Target, a bacterial DUF1857 domain-containing protein (possibly a single domain of it): MYALSHAIPVNPPGAEPALTREQVWRGLELKAENAMPFVDGMTQCDVDERSGNTLTRTITFRGTQHREKITLFAPVKVQFERLDGTGWIDNVIIESADGLLLTFTFGITFPGIAEGTAEEQAQGDNMRGAYTGAVAATLNRVRQMVRDGELA

Starting nanobody (VHH): EVQLLESGGGEVQPGGSLRLSCAASGFTFSDSYMSWYRQAPGKQREWVSVINSGGKIYYAESVKGRFTISRDNAKNTLYLQMSSLRAEDTAVYYCAKIEYSFYEIPFEFKIYWGQGTLVTVKP

Folding the sequences together gives this model.
Amino acid sequence: MYALSHAIPVNPPGAEPALTREQVWRGLELKAENAMPFVDGMTQCDVDERSGNTLTRTITFRGTQHREKITLFAPVKVQFERLDGTGWIDNVIIESADGLLLTFTFGITFPGIAEGTAEEQAQGDNMRGAYTGAVAATLNRVRQMVRDGELA
Amino acid sequence: EVQLLESGGGEVQPGGSLRLSCAASGFTFSDSYMSWYRQAPGKQREWVSVINSGGKIYYAESVKGRFTISRDNAKNTLYLQMSSLRAEDTAVYYCAKIEYSFYEIPFEFKIYWGQGTLVTVKP
Repeated sequence: MYALSHAIPVNPPGAEPALTREQVWRGLELKAENAMPFVDGMTQCDVDERSGNTLTRTITFRGTQHREKITLFAPVKVQFERLDGTGWIDNVIIESADGLLLTFTFGITFPGIAEGTAEEQAQGDNMRGAYTGAVAATLNRVRQMVRDGELA
Repeated sequence: EVQLLESGGGEVQPGGSLRLSCAASGFTFSDSYMSWYRQAPGKQREWVSVINSGGKIYYAESVKGRFTISRDNAKNTLYLQMSSLRAEDTAVYYCAKIEYSFYEIPFEFKIYWGQGTLVTVKP
């Protein structure tokens, strides 16, 4: 399994409006329930089941269907698990000396690639830049929703 | 449409050298992650090396120190310089473009393959 953890500032210099924990949390909640406004290439996002703080959803992303379990620990953490056992991610909103951060920690496997190999490491390293960009895009979408009055 | 065209394969004696090339088109080559794979007769395709868009390089242990991957972004060309060749290096060598996309989990991981070029190291 390849694992990575990274943190990005919620409110980098020049970010307008500045987001609160509550606004970031509401944005993550909305994305969990329907990721289509946040994700280019997603053509299906259906919540199949809800139980307490957990939901299961079916998504179609870039033509491939997946099922995932999402657990919401409001207003702190969203946990994602791929139901085929190939990956998990925690998105956590934290306070820090440098302000509000959105962290993401994930573990994944690559179909057809043996764990603990140089190939696994190379694929994980190649993927990091694209993943960081996707998380930053999520925050930018939340900021736009606040700016437009779509999110309080 | 992604197109990958390998060349430079042939027969070589043990200890010899070959340079493989892969002409790429149909995508922004400088932003791509490029790889070499090989498939020996009767075996599964195995990874040889990868070079990312920023020039970071990884090798399979079996070729480390003998093979050198490189790219020329101006010519949209991937290279594999092979030296100290051994009989076990006999395989069809494939150029590959690695693509993945994220949103959260899951992600998509796709490999686009060239046609391959045969390298034969004589016993």

The site combines target strands, bearing I59, F61, E68, F80, R82 and I108, with nearby loops and helices, notably the stretch from A118 to A134. The binder's CDR3 reaches across these elements, while CDR1, CDR2 and framework residues meet the helical surface between A118 and N126. Numbering is sequential along each chain and follows no antibody scheme. All structures and effects come from a predictive model, with no binding measured. Each design makes one or more swaps in the parent, the best binder up to that point.

Y33K is predicted to bind worse than the starting parent. In CDR1, Y33 rests against target N126 and hydrogen-bonds to its backbone. The lysine design cannot be placed reliably on the target, so its contacts offer no explanation.

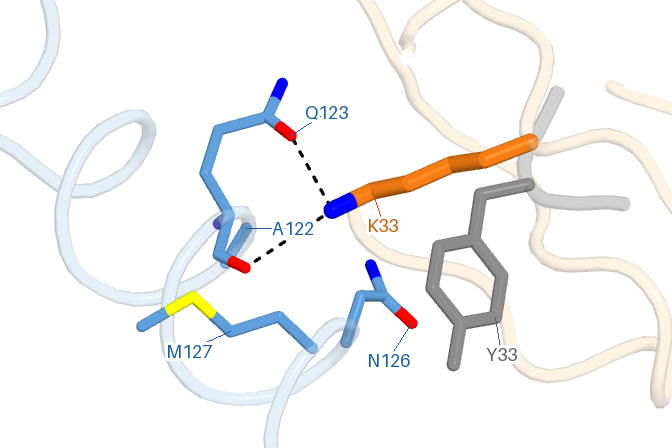
Y33K near target A122, Q123, N126 and M127, with the old side chain in gray, the new one in orange and target residues in blue. The close-ups each come from a single predicted structure, whose polar contacts are dashed; the discussion ignores those that don't recur across predictions.

F109Y leaves computed binding about level. In CDR3, F109 contacts target F110, I113 and Q123. Tyrosine keeps only F110 of these but hydrogen-bonds to the backbone of target P111, perhaps an even trade of packing for polar contact. The parent keeps F109.

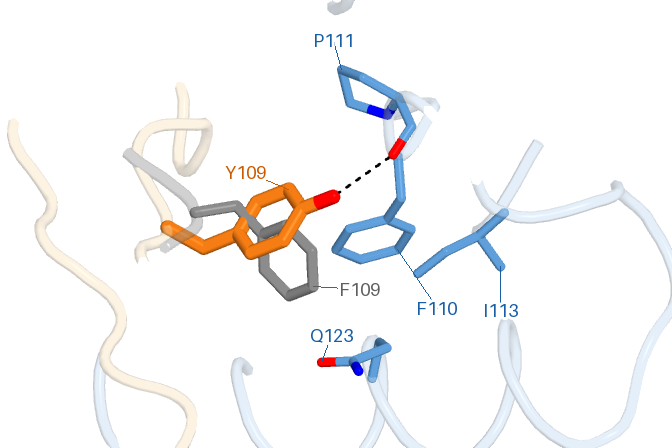
F109Y beside target F110, P111, I113 and Q123.

Y59P+F102V underperforms in silico. Y59 in CDR2 has no steady target contact, whereas F102 in CDR3 lies against target M127, A130 and Y131. The new binding geometry is uncertain. Proline could disturb the local backbone, or valine could fit poorly, but the effects cannot be separated. Neither swap is kept.

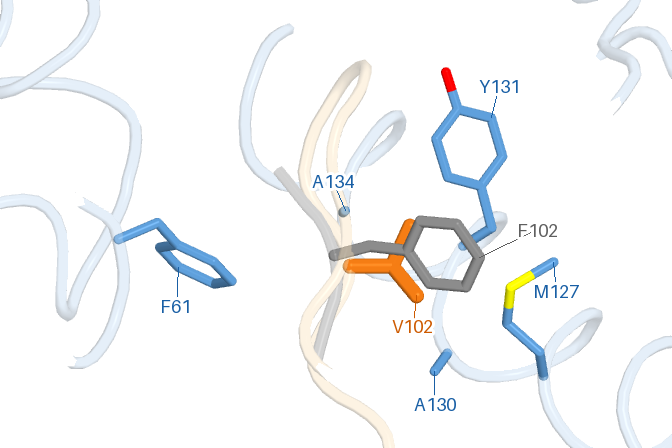
F102V among target F61, M127, A130, Y131 and A134.

Y100F is predicted to bind about as well as the parent. The CDR3 tyrosine meets target N126 and M127, and phenylalanine meets F110 and M127. The hydroxyl thus seems dispensable in this background, though Y100 stays.

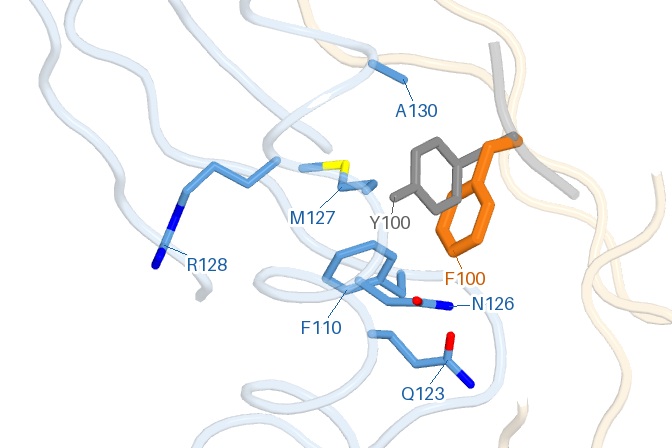
Y100F with target F110, Q123, N126 and M127.

With P106V, computed binding goes up. This CDR3 position exchanges contact with target R82 for H66. Elsewhere, binder Y103 gains contact with target K31 and a hydrogen bond to R57, although binder Y33 and Y37 lose hydrogen bonds. Releasing proline's backbone constraint may let the loop settle more favorably. This design becomes the parent.

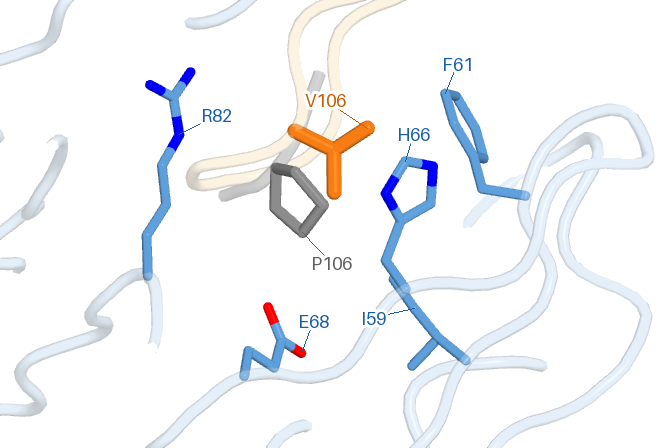
P106V near target F61, H66, E68 and R82.

E108H is roughly neutral in silico. The CDR3 glutamate hydrogen-bonds to target T64 and H66, while histidine leans against F61 and R62 instead. A negative charge does not appear essential here, but the swap is not carried forward.

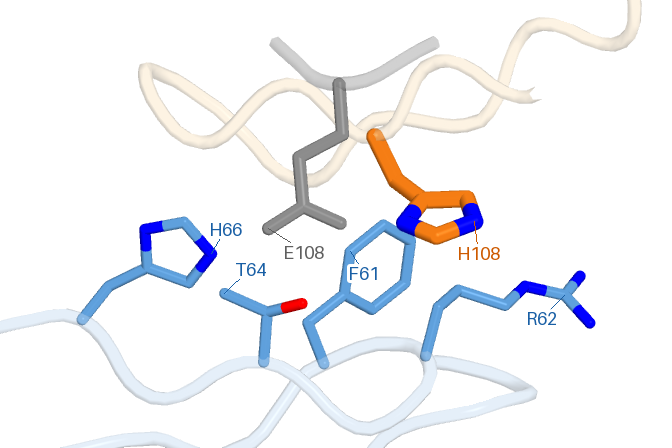
E108H alongside target F61, R62, T64 and H66.

F102M makes little difference to computed binding. In the current parent, F102 touches target N126, M127 and A130, and methionine touches M127 and Y131. A flexible hydrophobic chain apparently substitutes for the ring without advantage, and the parent is unchanged.

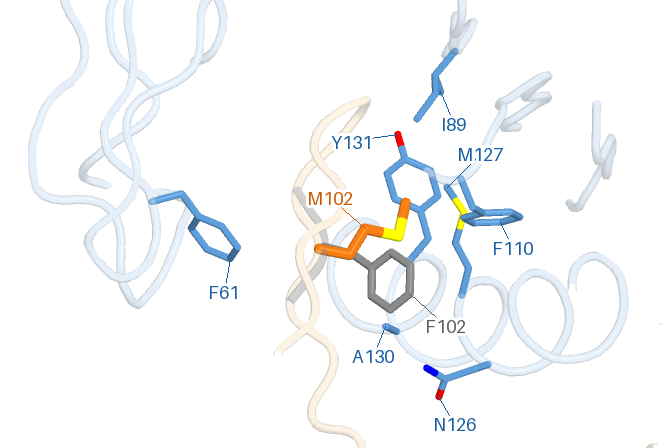
F102M facing target N126, M127, A130 and Y131.

Y33A outperforms the parent in silico. Y33 still leans on target N126 but has already lost its hydrogen bond there. Alanine only grazes N126, which now hydrogen-bonds to binder N52, and framework W47 gains contact with target A122. A small side chain may give its neighbors room that a long, charged lysine would not. Y33A joins P106V in the parent.

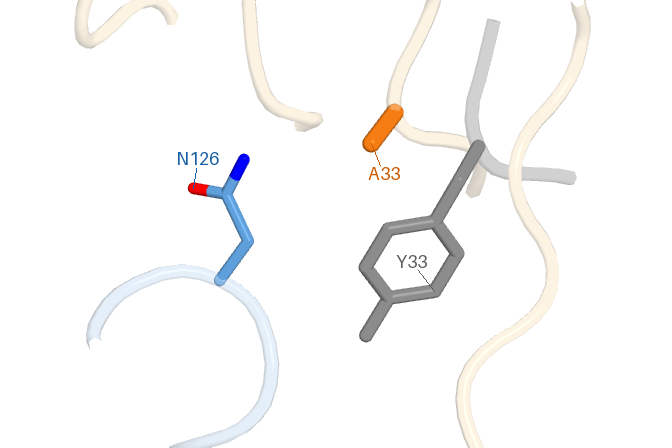
Y33A next to target N126.

Y103M is expected to hurt. In CDR3, Y103 occupies a largely hydrophobic pocket formed by target K31, A35, V39, M42, I59 and F61, and hydrogen-bonds to R57. Methionine retains only V39, M42 and F61. The pocket seems to favor a broad ring with a polar tip, and Y103 is retained.

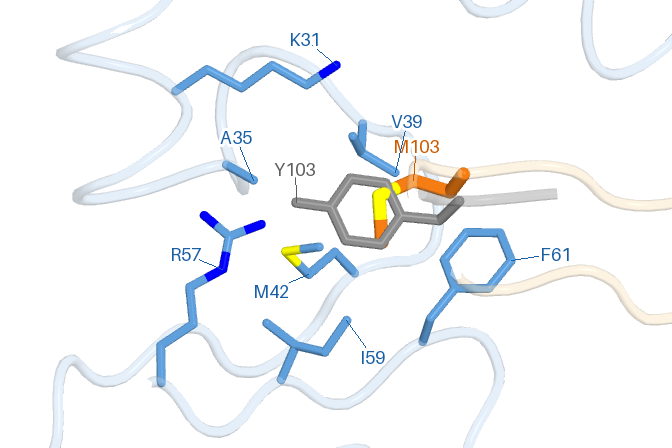
Y103M amid target K31, A35, V39, M42, R57, I59 and F61.

The I105S design is less likely to bind, by the model. I105 in CDR3 lies across target E68, F80, E81 and R82, with a backbone hydrogen bond to R82. Serine keeps F80 and hydrogen-bonds to E68, which probably fails to repay the lost packing. The swap is dropped.

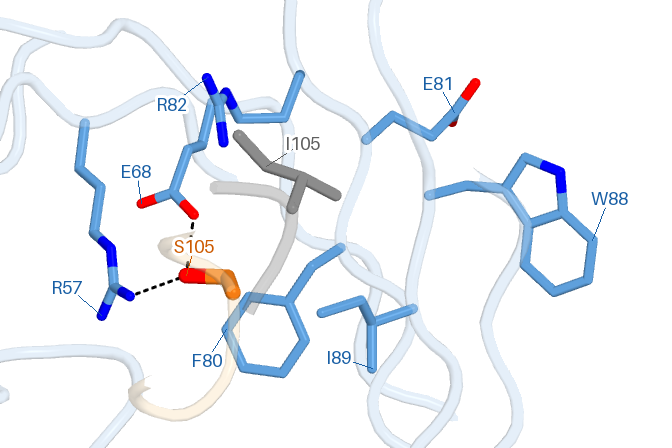
I105S against target E68, F80, E81, R82 and W88.

Computed binding goes down with Y58H. In CDR2, Y58 covers target Q121, A122 and D125 and hydrogen-bonds to D125. Histidine preserves that bond but no longer packs against D125, and the bond from binder N52 to target N126 disappears. The larger ring may seat CDR2 better on the helix. Y58 remains.

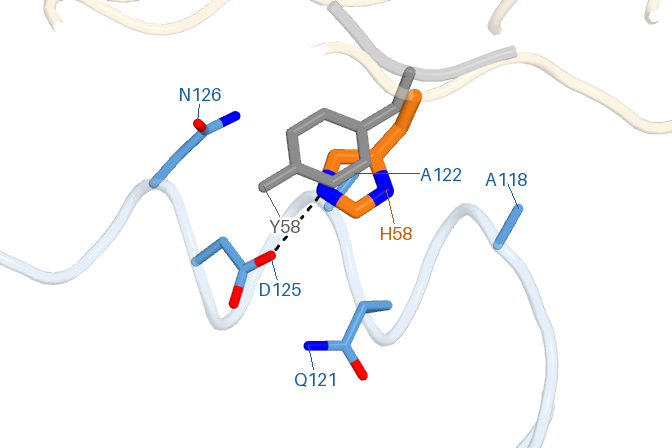
Y58H beside target Q121, A122, D125 and N126.

F102A is predicted to bind better. The parent's ring now contacts target I89, A130, Y131 and A134, whereas alanine sits against M127, A130 and Y131. Binder F107 also reaches target Y131, although binder Y103 loses its bond to target R57. Given the neutral result with methionine, a very small side chain may let the loop fit the helix more closely. F102A is carried forward.

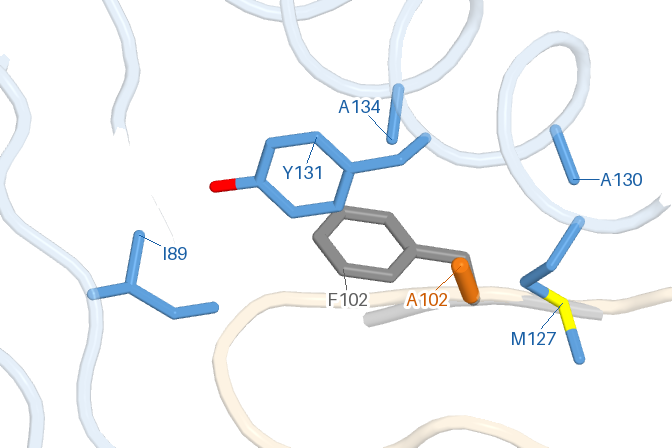
F102A with target I89, M127, A130, Y131 and A134.

F107P+F109I outperforms the parent in silico by a wide margin. In CDR3, proline keeps target I108, F110 and M127 while giving up I89, F106 and Y131. Isoleucine keeps target F110, Q123 and M127 but leaves I113. Meanwhile, binder Y103 gains hydrogen bonds to target R57 and E68. Since the swapped residues touch less of the target, the benefit may lie in loop shape or rigidity, and neither can be credited alone. Both enter the parent.

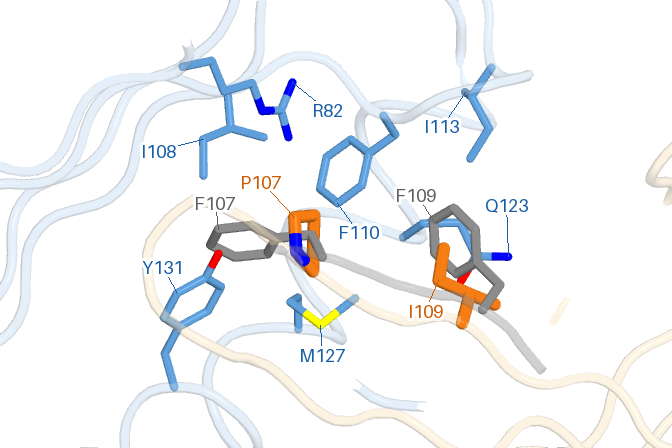
F107P+F109I near target I108, F110, I113, Q123, M127 and Y131.

S101V is predicted to bind far worse. The CDR3 serine only brushes target F61, R62, M127 and A130. Valine presses against F61, while binder E104 loses its contact with target I89 and its hydrogen bond to N91. A branched side chain may displace the loop, although these changes do not fully explain so large a drop. S101 stays.

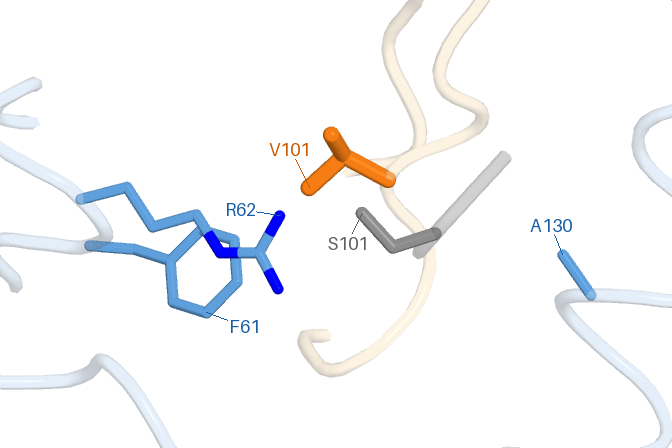
S101V near target F61, R62 and A130.

Y59W is expected neither to help nor to hurt. Both aromatic side chains make only glancing contact with target A118, consistent with a peripheral role for this CDR2 position. The parent keeps Y59.

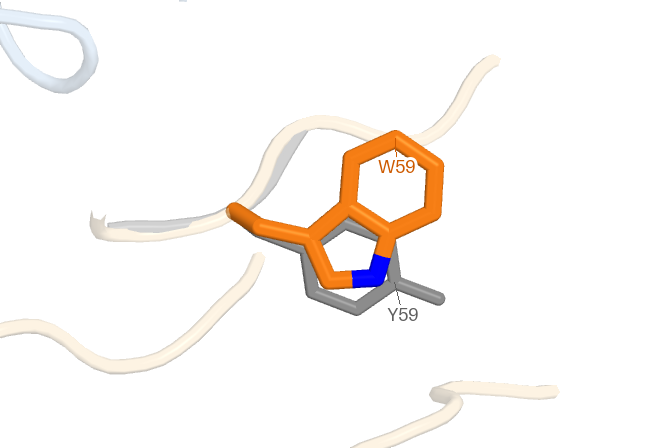
Y59W, with no target residue close enough to be drawn.

P107S underperforms in silico. Proline nestles against target I108, F110 and M127, of which serine keeps only F110, adding a hydrogen bond to Y131. Target E68 also loses its bond to binder Y103 and ends up near the like-charged binder E104. Proline's nonpolar ring, its rigidity or both probably matter in this background, and the swap is not kept.

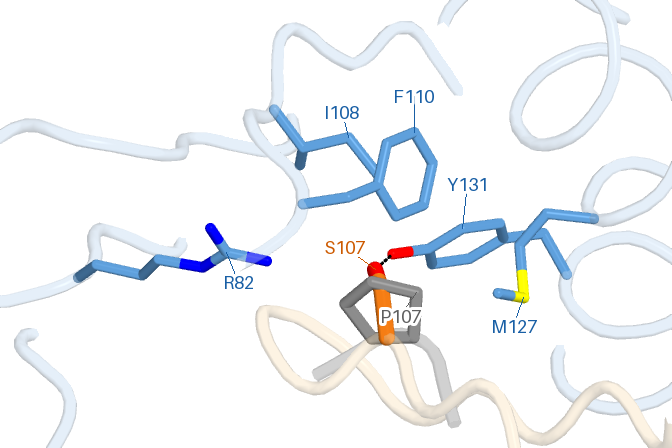
P107S among target R82, I108, F110, M127 and Y131.

The best design overall is Y33A+F102A+P106V+F107P+F109I, which is predicted to bind far better than the start and has a confidently modelled interface.

Its sequence is: EVQLLESGGGEVQPGGSLRLSCAASGFTFSDSAMSWYRQAPGKQREWVSVINSGGKIYYAESVKGRFTISRDNAKNTLYLQMSSLRAEDTAVYYCAKIEYSAYEIVPEIKIYWGQGTLVTVKP

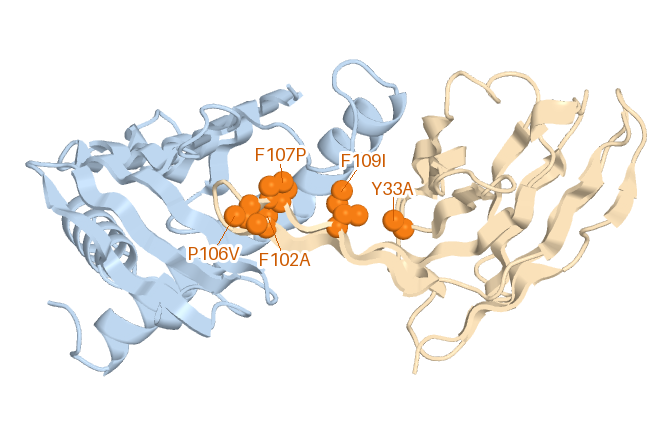
The whole final complex, with the target in pale blue, the binder in pale orange and side chains that differ from the start as orange spheres.

Against this target, the predictions favor a CDR3 anchored by tyrosine at 103 and a hydrophobic side chain such as isoleucine at 105. Y103 fills the pocket of target V39, M42, I59 and F61 while hydrogen-bonding to R57 and E68, and I105 covers the target strand around F80 and R82. Between them, binder E104 forms a salt bridge with target K31, though no swap tests it. Compact residues are favored around these anchors: serine at 101, alanine at 102, valine at 106, and proline at 107 paired with isoleucine at 109. Outside CDR3, the model prefers tyrosine at 58 against target D125 and alanine at 33 near target N126, with binder W47, N52 and K56 supplying further helix contacts.

Binder positions 59, 100 and 108 tolerate tryptophan, phenylalanine and histidine, respectively, without predicted gain. The predictions argue against valine at 101 above all, and also against lysine at 33, histidine at 58, methionine at 103 and the Y59P+F102V pair. They likewise disfavor serine at 105 or 107, where a new hydrogen bond does not appear to make up for lost nonpolar contact.